Antibody variants against a Vibrio head-tail adaptor protein

The starting design is an antibody Fv modelled against the strands and adjoining loops of a Vibrio head-tail adaptor protein. All structures and binding effects here come from computation, not experiment.

Target: MITAGKLNQRITLYRTIEGKSPGGAPTVQLEKEASPWAELLQSSSGQSTGNDREQTLNGYQWKLRWRENIEPGHWMQWRGRWMKITGVNDSDPRRQELVLDADANPKSTPPPIKPEV

Starting design: VH: QVQLQQSGPRLVRPSQTLSLTCAISGDSISSEYSFWSWIRQSPSRGLEWLGRTDIGSSGSNDYAVSVKSRITVNPDTSRNQFTLQLNSVTPEDTALYYCARSNIRTYQGAFDYWGQGTLVTVSS VL: QSALTQPASVSGSPGQSITISCTGTSSDVGLLYSVTWYQQHPDKAPKVLLYYVRKRPSGVSSRFSGSKSGNTASLTISGLQAEDQADYHCSSYLFFRTFVFGGGTKLTVL

The two are predicted to dock like this:
Amino acid sequence: MITAGKLNQRITLYRTIEGKSPGGAPTVQLEKEASPWAELLQSSSGQSTGNDREQTLNGYQWKLRWRENIEPGHWMQWRGRWMKITGVNDSDPRRQELVLDADANPKSTPPPIKPEV
Amino acid sequence: QVQLQQSGPRLVRPSQTLSLTCAISGDSISSEYSFWSWIRQSPSRGLEWLGRTDIGSSGSNDYAVSVKSRITVNPDTSRNQFTLQLNSVTPEDTALYYCARSNIRTYQGAFDYWGQGTLVTVSS
Amino acid sequence: QSALTQPASVSGSPGQSITISCTGTSSDVGLLYSVTWYQQHPDKAPKVLLYYVRKRPSGVSSRFSGSKSGNTASLTISGLQAEDQADYHCSSYLFFRTFVFGGGTKLTVL
């Protein structure tokens, strides 16, 4: 169950747009999907600084109101920080809540955002 | 089909280094979506995740706190394999060692393919 | 910290339903959103049974179901069969980059 008072973090969700360059090479761009309110359930940012060279990777877990169009491999931004969505728990049978796992230090950098025209 | 084939010695003396290799077929160690882990199993501690390779741009390996000071997991992209090195072993490191894959697009990061397992005994 | 606790053993008779619990610490409630269950027969590697609490891989019987309530995830096996006799492990992602397993549960089919 989500309570409105706990959804106090603003995040921005991006979907991927696949295409081709003029030379025919595959391309990927991001397009803003939404900017929902979310609850931060946990993060690895509380790890000891004595071990943080080995723990600089940050995992974040977000609870938000249920929505479509989020998949593993999509991207999000929180307070200017990019995160790759690595998991989506959409199995709530009541479709009230959705939980995202996000990696703030992913293997790849985010694709460019599709320009507005 | 993804297959993980393990190799390495089954007997290691205390204070030495345990070294195991996992060869990958049917997938690439460099895959953006796959991660390559070592997991061990003992009667006293059950399944225990030890660490995984970090081939990405973020630059650090992920290791369990319990072994962090003694473990190295190394990718070898030219051979499509990865290794476990666990230094300064004691009899408490005796376990059945597995390599395993996780993939964020397959079962959302569950360990979906496992090696055959290698029972490593640490004894003098 | 953040250990997942399972009962050491459970038993049931053929045809019964049984439930295996996986309890996180109160400070790590979020771990239970990504709970994965593995089945392990003797001398074999674990096999994914359920992922993300209740999702079932292709080929896994609908007799296996999962749920989460509060600080506990549960695996339920309905219509218990002899081949269900195995070890069952829960796991979760600790901040995505590290993984934790429960201690395992030995299921005996009487």

Numbering is sequential along each chain. Heavy-chain E32, light-chain K55 and light-chain R97 form salt bridges with target K84, D90 and D103, respectively. Heavy-chain I104 rests on target T86, light-chain Y52 lies along target G87 to N89, and light-chain F95 covers target Q42 to S44. Each trial is compared with the best design so far, called the parent sequence.

1. Problem: What do heavy-chain S31G + E32Q and light-chain D28T + R97K do? Solution: Computed binding holds about level, so the parent sequence stays. Heavy-chain Q32 loses the links to target K84 and S108, while light-chain K97 keeps the salt bridge to target D103. The other two new residues make no lasting contact. The pose shifts, and new heavy-chain contacts with target P72 may offset the losses.

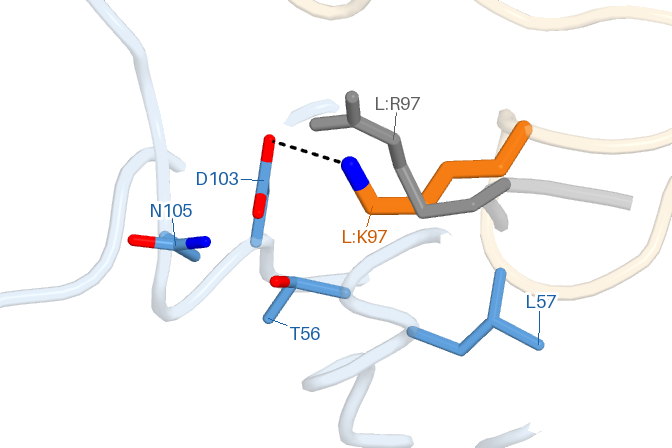
Light-chain R97K beside target D103 and L57, with the old side chain gray, the new one orange and target residues blue. Here and below, any dashes link polar atoms that lie close in one sampled model; only those that persist from model to model count as bonds in the text.

2. Problem: How does heavy-chain S57F + light-chain F96Y fare? Solution: Computed binding goes up, and both replacements are kept. Heavy-chain F57 retains serine's backbone hydrogen bond to target K107 and adds packing against K84, T86, D103 and P106. Light-chain Y96 moves from target D103 to T86. The phenyl ring plausibly covers surface that serine cannot reach, though neither replacement is tested alone.

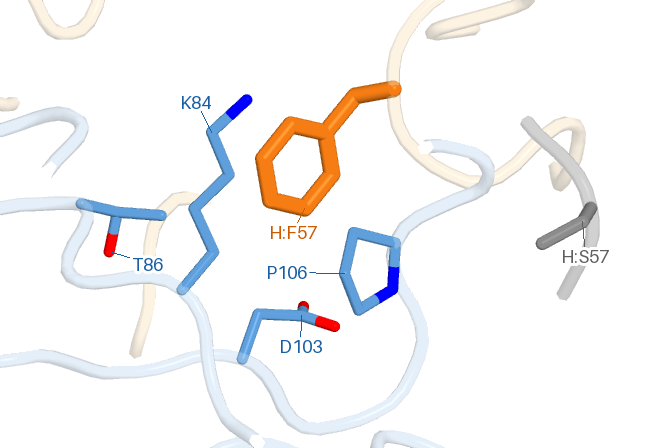
Heavy-chain S57F with target K84, T86, D103 and P106, the old binder overlaid on the new pose.

3. Problem: What follows from light-chain L31N + Y33R? Solution: The pair is expected to reduce affinity greatly and is dropped. In the parent sequence, light-chain Y33 packs against target L41, K63 and V99, while light-chain L31 only grazes target Q42. The variant cannot be placed reliably, so its contacts offer no explanation.

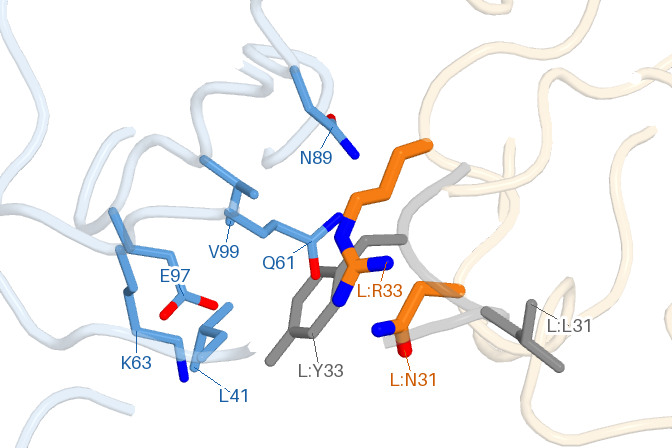
Light-chain L31N + Y33R near target L41, K63, N89 and V99.

4. Problem: What is the effect of light-chain Y52T + Y93I? Solution: These replacements are expected to enhance affinity, and both carry forward. Each removes a tyrosine hydrogen bond to target D101. As the pose shifts, light-chain T52 settles against target N89, D90 and S91, light-chain I93 sits out of contact, and heavy-chain Q108 hydrogen-bonds to the backbone of target V88. Less bulk may let the binder seat better.

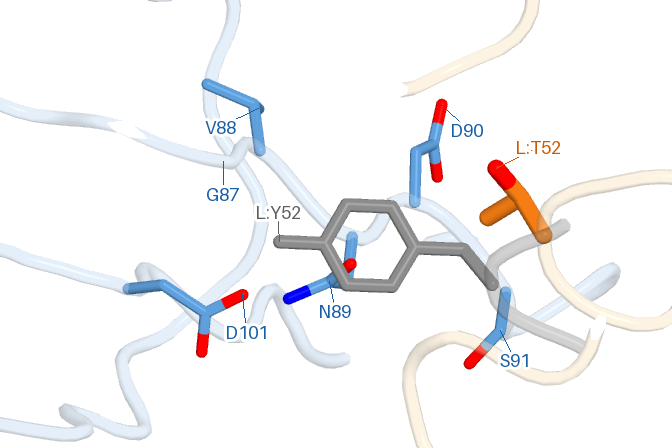
Light-chain Y52T beside target G87 to S91 and D101.

5. Problem: How does light-chain G30Y + V53I compare? Solution: Predicted affinity is essentially unchanged, and neither is kept. Light-chain Y30 reaches target L41, whereas glycine only skimmed Q42 and Q61. Light-chain I53 meets target S91 just as valine did. The added bulk brings no evident benefit.

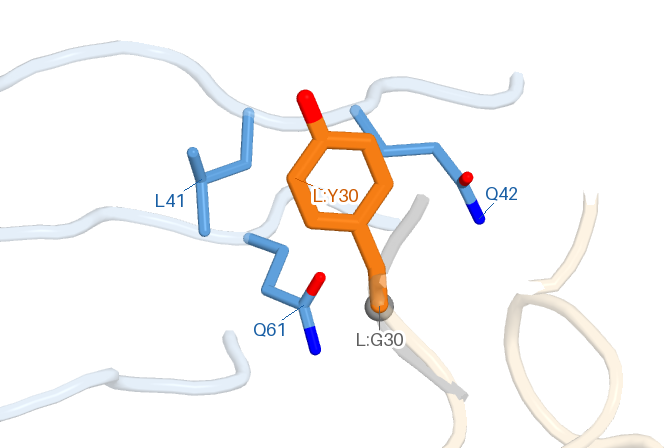
Light-chain G30Y near target L41, Q42 and Q61.

6. Problem: What happens with light-chain K55R + F95G? Solution: Computed binding hardly moves, leaving the parent sequence in place. Light-chain R55 preserves the salt bridge to target D90, while light-chain G95 gives up most of the ring's contact with target Q42 to S44. A new bridge from light-chain R54 to target D90 and extra packing by light-chain Y96 may compensate.

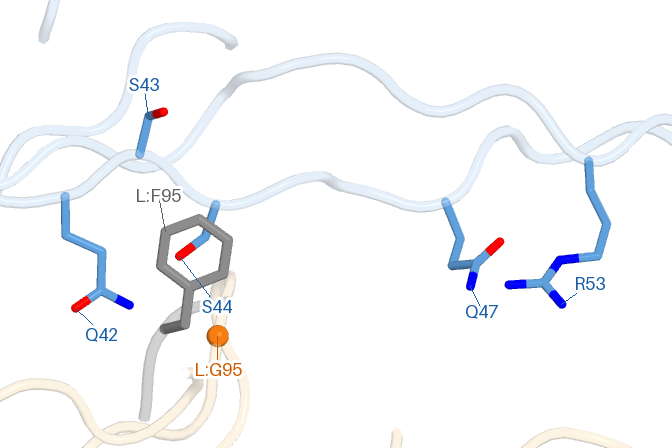
Light-chain F95G beside target Q42, S43 and S44.

7. Problem: What comes of heavy-chain I55W + I104V and light-chain T52L + R97N? Solution: Computed binding goes down sharply, and the set is discarded. The parent sequence has heavy-chain I55 just reaching target K107, heavy-chain I104 on target P72, and light-chain T52 along target N89 to S91. Neutral light-chain N97 cannot keep the salt bridge to target D103, but with four replacements and no dependable pose, the cause stays open.

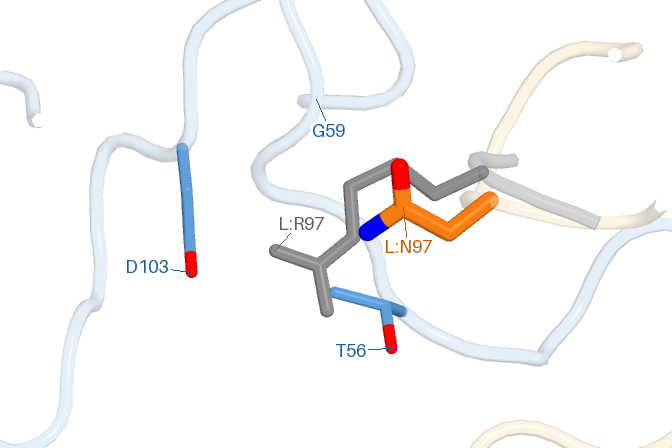
Light-chain R97N near target T56, G59 and D103, the variant overlaid on the earlier pose.

8. Problem: Where does light-chain Y33R + T52Y lead? Solution: It is expected to reduce affinity substantially, so the parent sequence stands. Light-chain R33 merely brushes target Q61, whereas tyrosine packed against L41, K63, N89 and V99. Light-chain Y52 keeps target N89 but loses D90 and S91. Thinner packing at both positions is a likely cause.

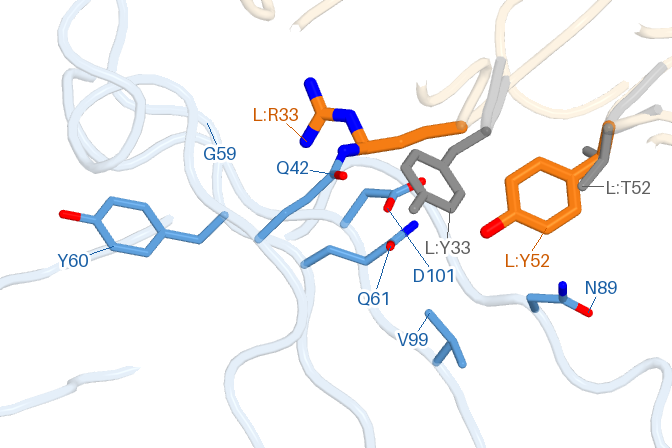
Light-chain Y33R + T52Y with target Q61, N89 and V99, the old binder overlaid on the new pose.

9. Problem: What does light-chain G30R + K55H do? Solution: Computed binding goes up, making this the parent sequence. Light-chain R30 packs against target Q42, which glycine scarcely reached. Light-chain H55 trades the salt bridge with target D90 for a hydrogen bond to its backbone, and light-chain R54 takes over the bridge in a shifted pose. Added reach with charge pairing preserved may explain the gain.

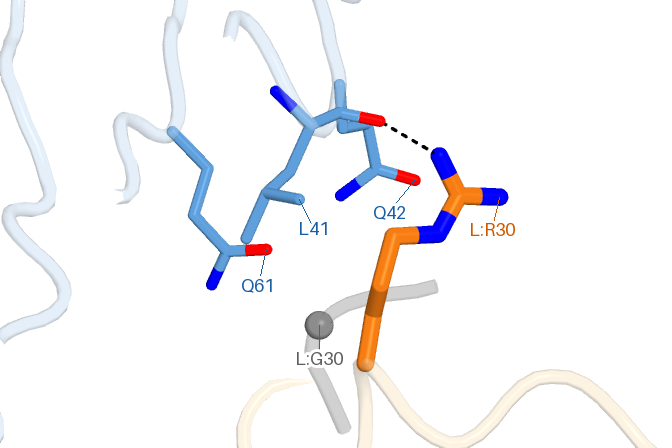
Light-chain G30R near target L41, Q42 and Q61.

10. Problem: How do heavy-chain G109H and light-chain Y33R + H55K + I93Y fare? Solution: Together they are expected to enhance affinity, and all are kept. Heavy-chain H109 packs against target T86 and hydrogen-bonds to D101, where glycine had no stable contact. Light-chain R33 exchanges tyrosine's packing for hydrogen bonds with target Q61 and N89, light-chain K55 restores its bridge to target D90, and light-chain Y93, like isoleucine, only skims target D101. The histidine may fill a gap, but the credit cannot be divided.

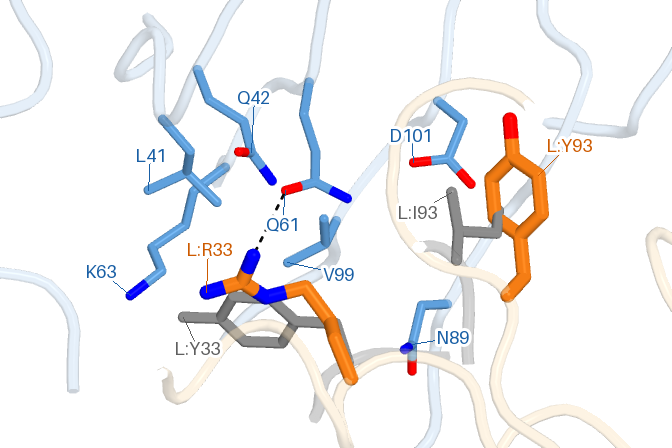
Light-chain Y33R + I93Y near target Q61, N89 and D101.

11. Problem: What results from heavy-chain F57D + I104Y and light-chain R30S + F95Q? Solution: Computed binding goes down steeply, and none is retained. Heavy-chain D57 loses the ring's packing and the backbone bond to target K107. Light-chain S30 lets go of target Q42, and light-chain Q95 keeps only that residue from a broad patch. Heavy-chain Y104 still meets target P72 and T86 in the shifted pose, so the two lost phenyl rings are likelier causes.

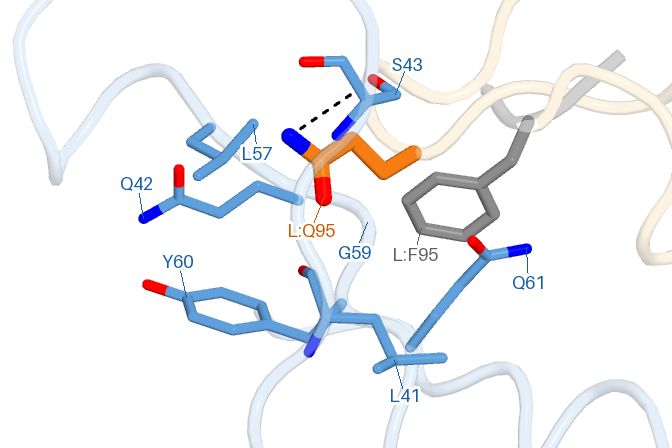
Light-chain F95Q beside target Q42, G59, Y60 and Q61.

12. Problem: What about heavy-chain S58D + I104V? Solution: The pair is expected to reduce affinity and is set aside. Heavy-chain D58 replaces a lightly touching serine with a negative charge near target D103, probably causing repulsion. The shorter heavy-chain V104 holds target T86 but loses P72. Either change could contribute.

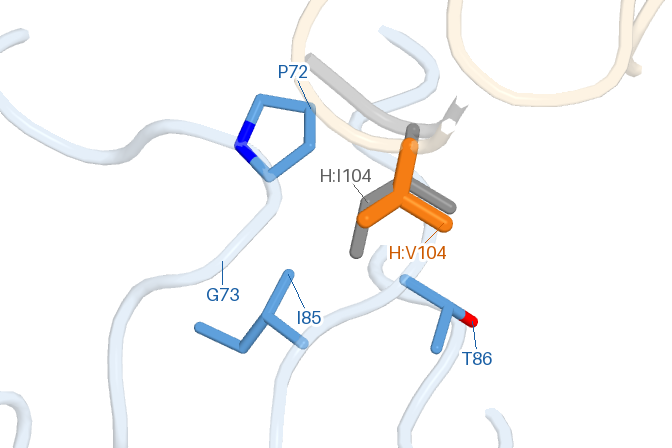
Heavy-chain I104V near target P72 and T86.

13. Problem: How does heavy-chain F57L + I104L compare? Solution: Computed binding goes down, so the parent sequence remains. Heavy-chain L57 keeps target K84 and the backbone bond to K107 but loses T86, D103 and P106. Heavy-chain L104 retains target P72 and T86, which suggests that the missing ring matters more.

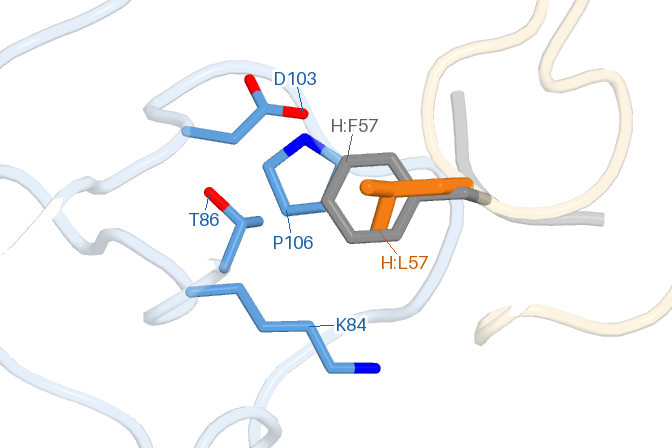
Heavy-chain F57L with target K84, T86, D103 and P106.

14. Problem: What is the effect of heavy-chain I104Y + light-chain K55N? Solution: Predicted affinity stays about the same, and the pair is not adopted. Heavy-chain Y104 adds target G73 to the existing contacts with P72 and T86, while light-chain N55 loses the bridge to target D90. The effects may cancel, or both may be small.

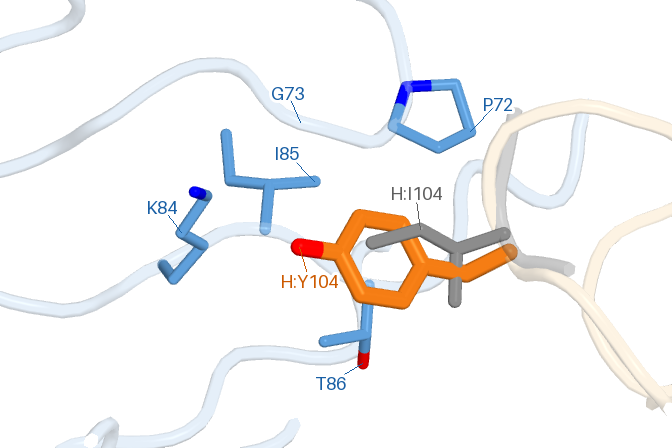
Heavy-chain I104Y near target P72, G73 and T86.

The best design is that of trial 10, with predicted binding far stronger than at the start. It carries heavy-chain S57F + G109H and light-chain G30R + Y33R + Y52T + F96Y.

Final design: VH: QVQLQQSGPRLVRPSQTLSLTCAISGDSISSEYSFWSWIRQSPSRGLEWLGRTDIGFSGSNDYAVSVKSRITVNPDTSRNQFTLQLNSVTPEDTALYYCARSNIRTYQHAFDYWGQGTLVTVSS VL: QSALTQPASVSGSPGQSITISCTGTSSDVRLLRSVTWYQQHPDKAPKVLLYTVRKRPSGVSSRFSGSKSGNTASLTISGLQAEDQADYHCSSYLFYRTFVFGGGTKLTVL

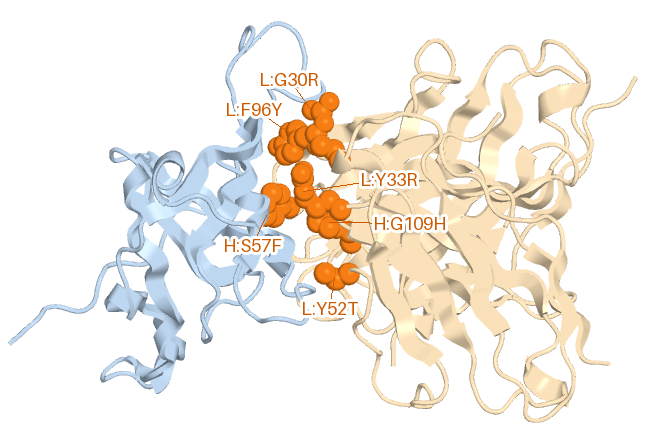
The final complex, with the target pale blue, the binder pale orange and side chains that differ from the start as orange spheres.

On the heavy chain, the predictions favor an aromatic ring at position 57, covering target K84, T86, D103 and P106, and a side chain at binder position 104 large enough to span target P72 and T86. Polar heavy-chain Q108 and H109 supply hydrogen bonds to target V88 and D101.

On the light chain, the favored combination has a long polar side chain at 30 reaching target Q42, a small one at 52 beside target N89, and positive charges at 55 and 97 facing target D90 and D103. Rings at light-chain 95 and 96 pack broadly in the final pose, although the first appears dispensable in an earlier one. The charge at light-chain 55 also seems negotiable.

The predictions argue against leucine or aspartate at heavy-chain 57, an acid at heavy-chain 58, valine at heavy-chain 104, and light-chain R33 together with Y52. Because replacements always come in groups, each preference is an inference.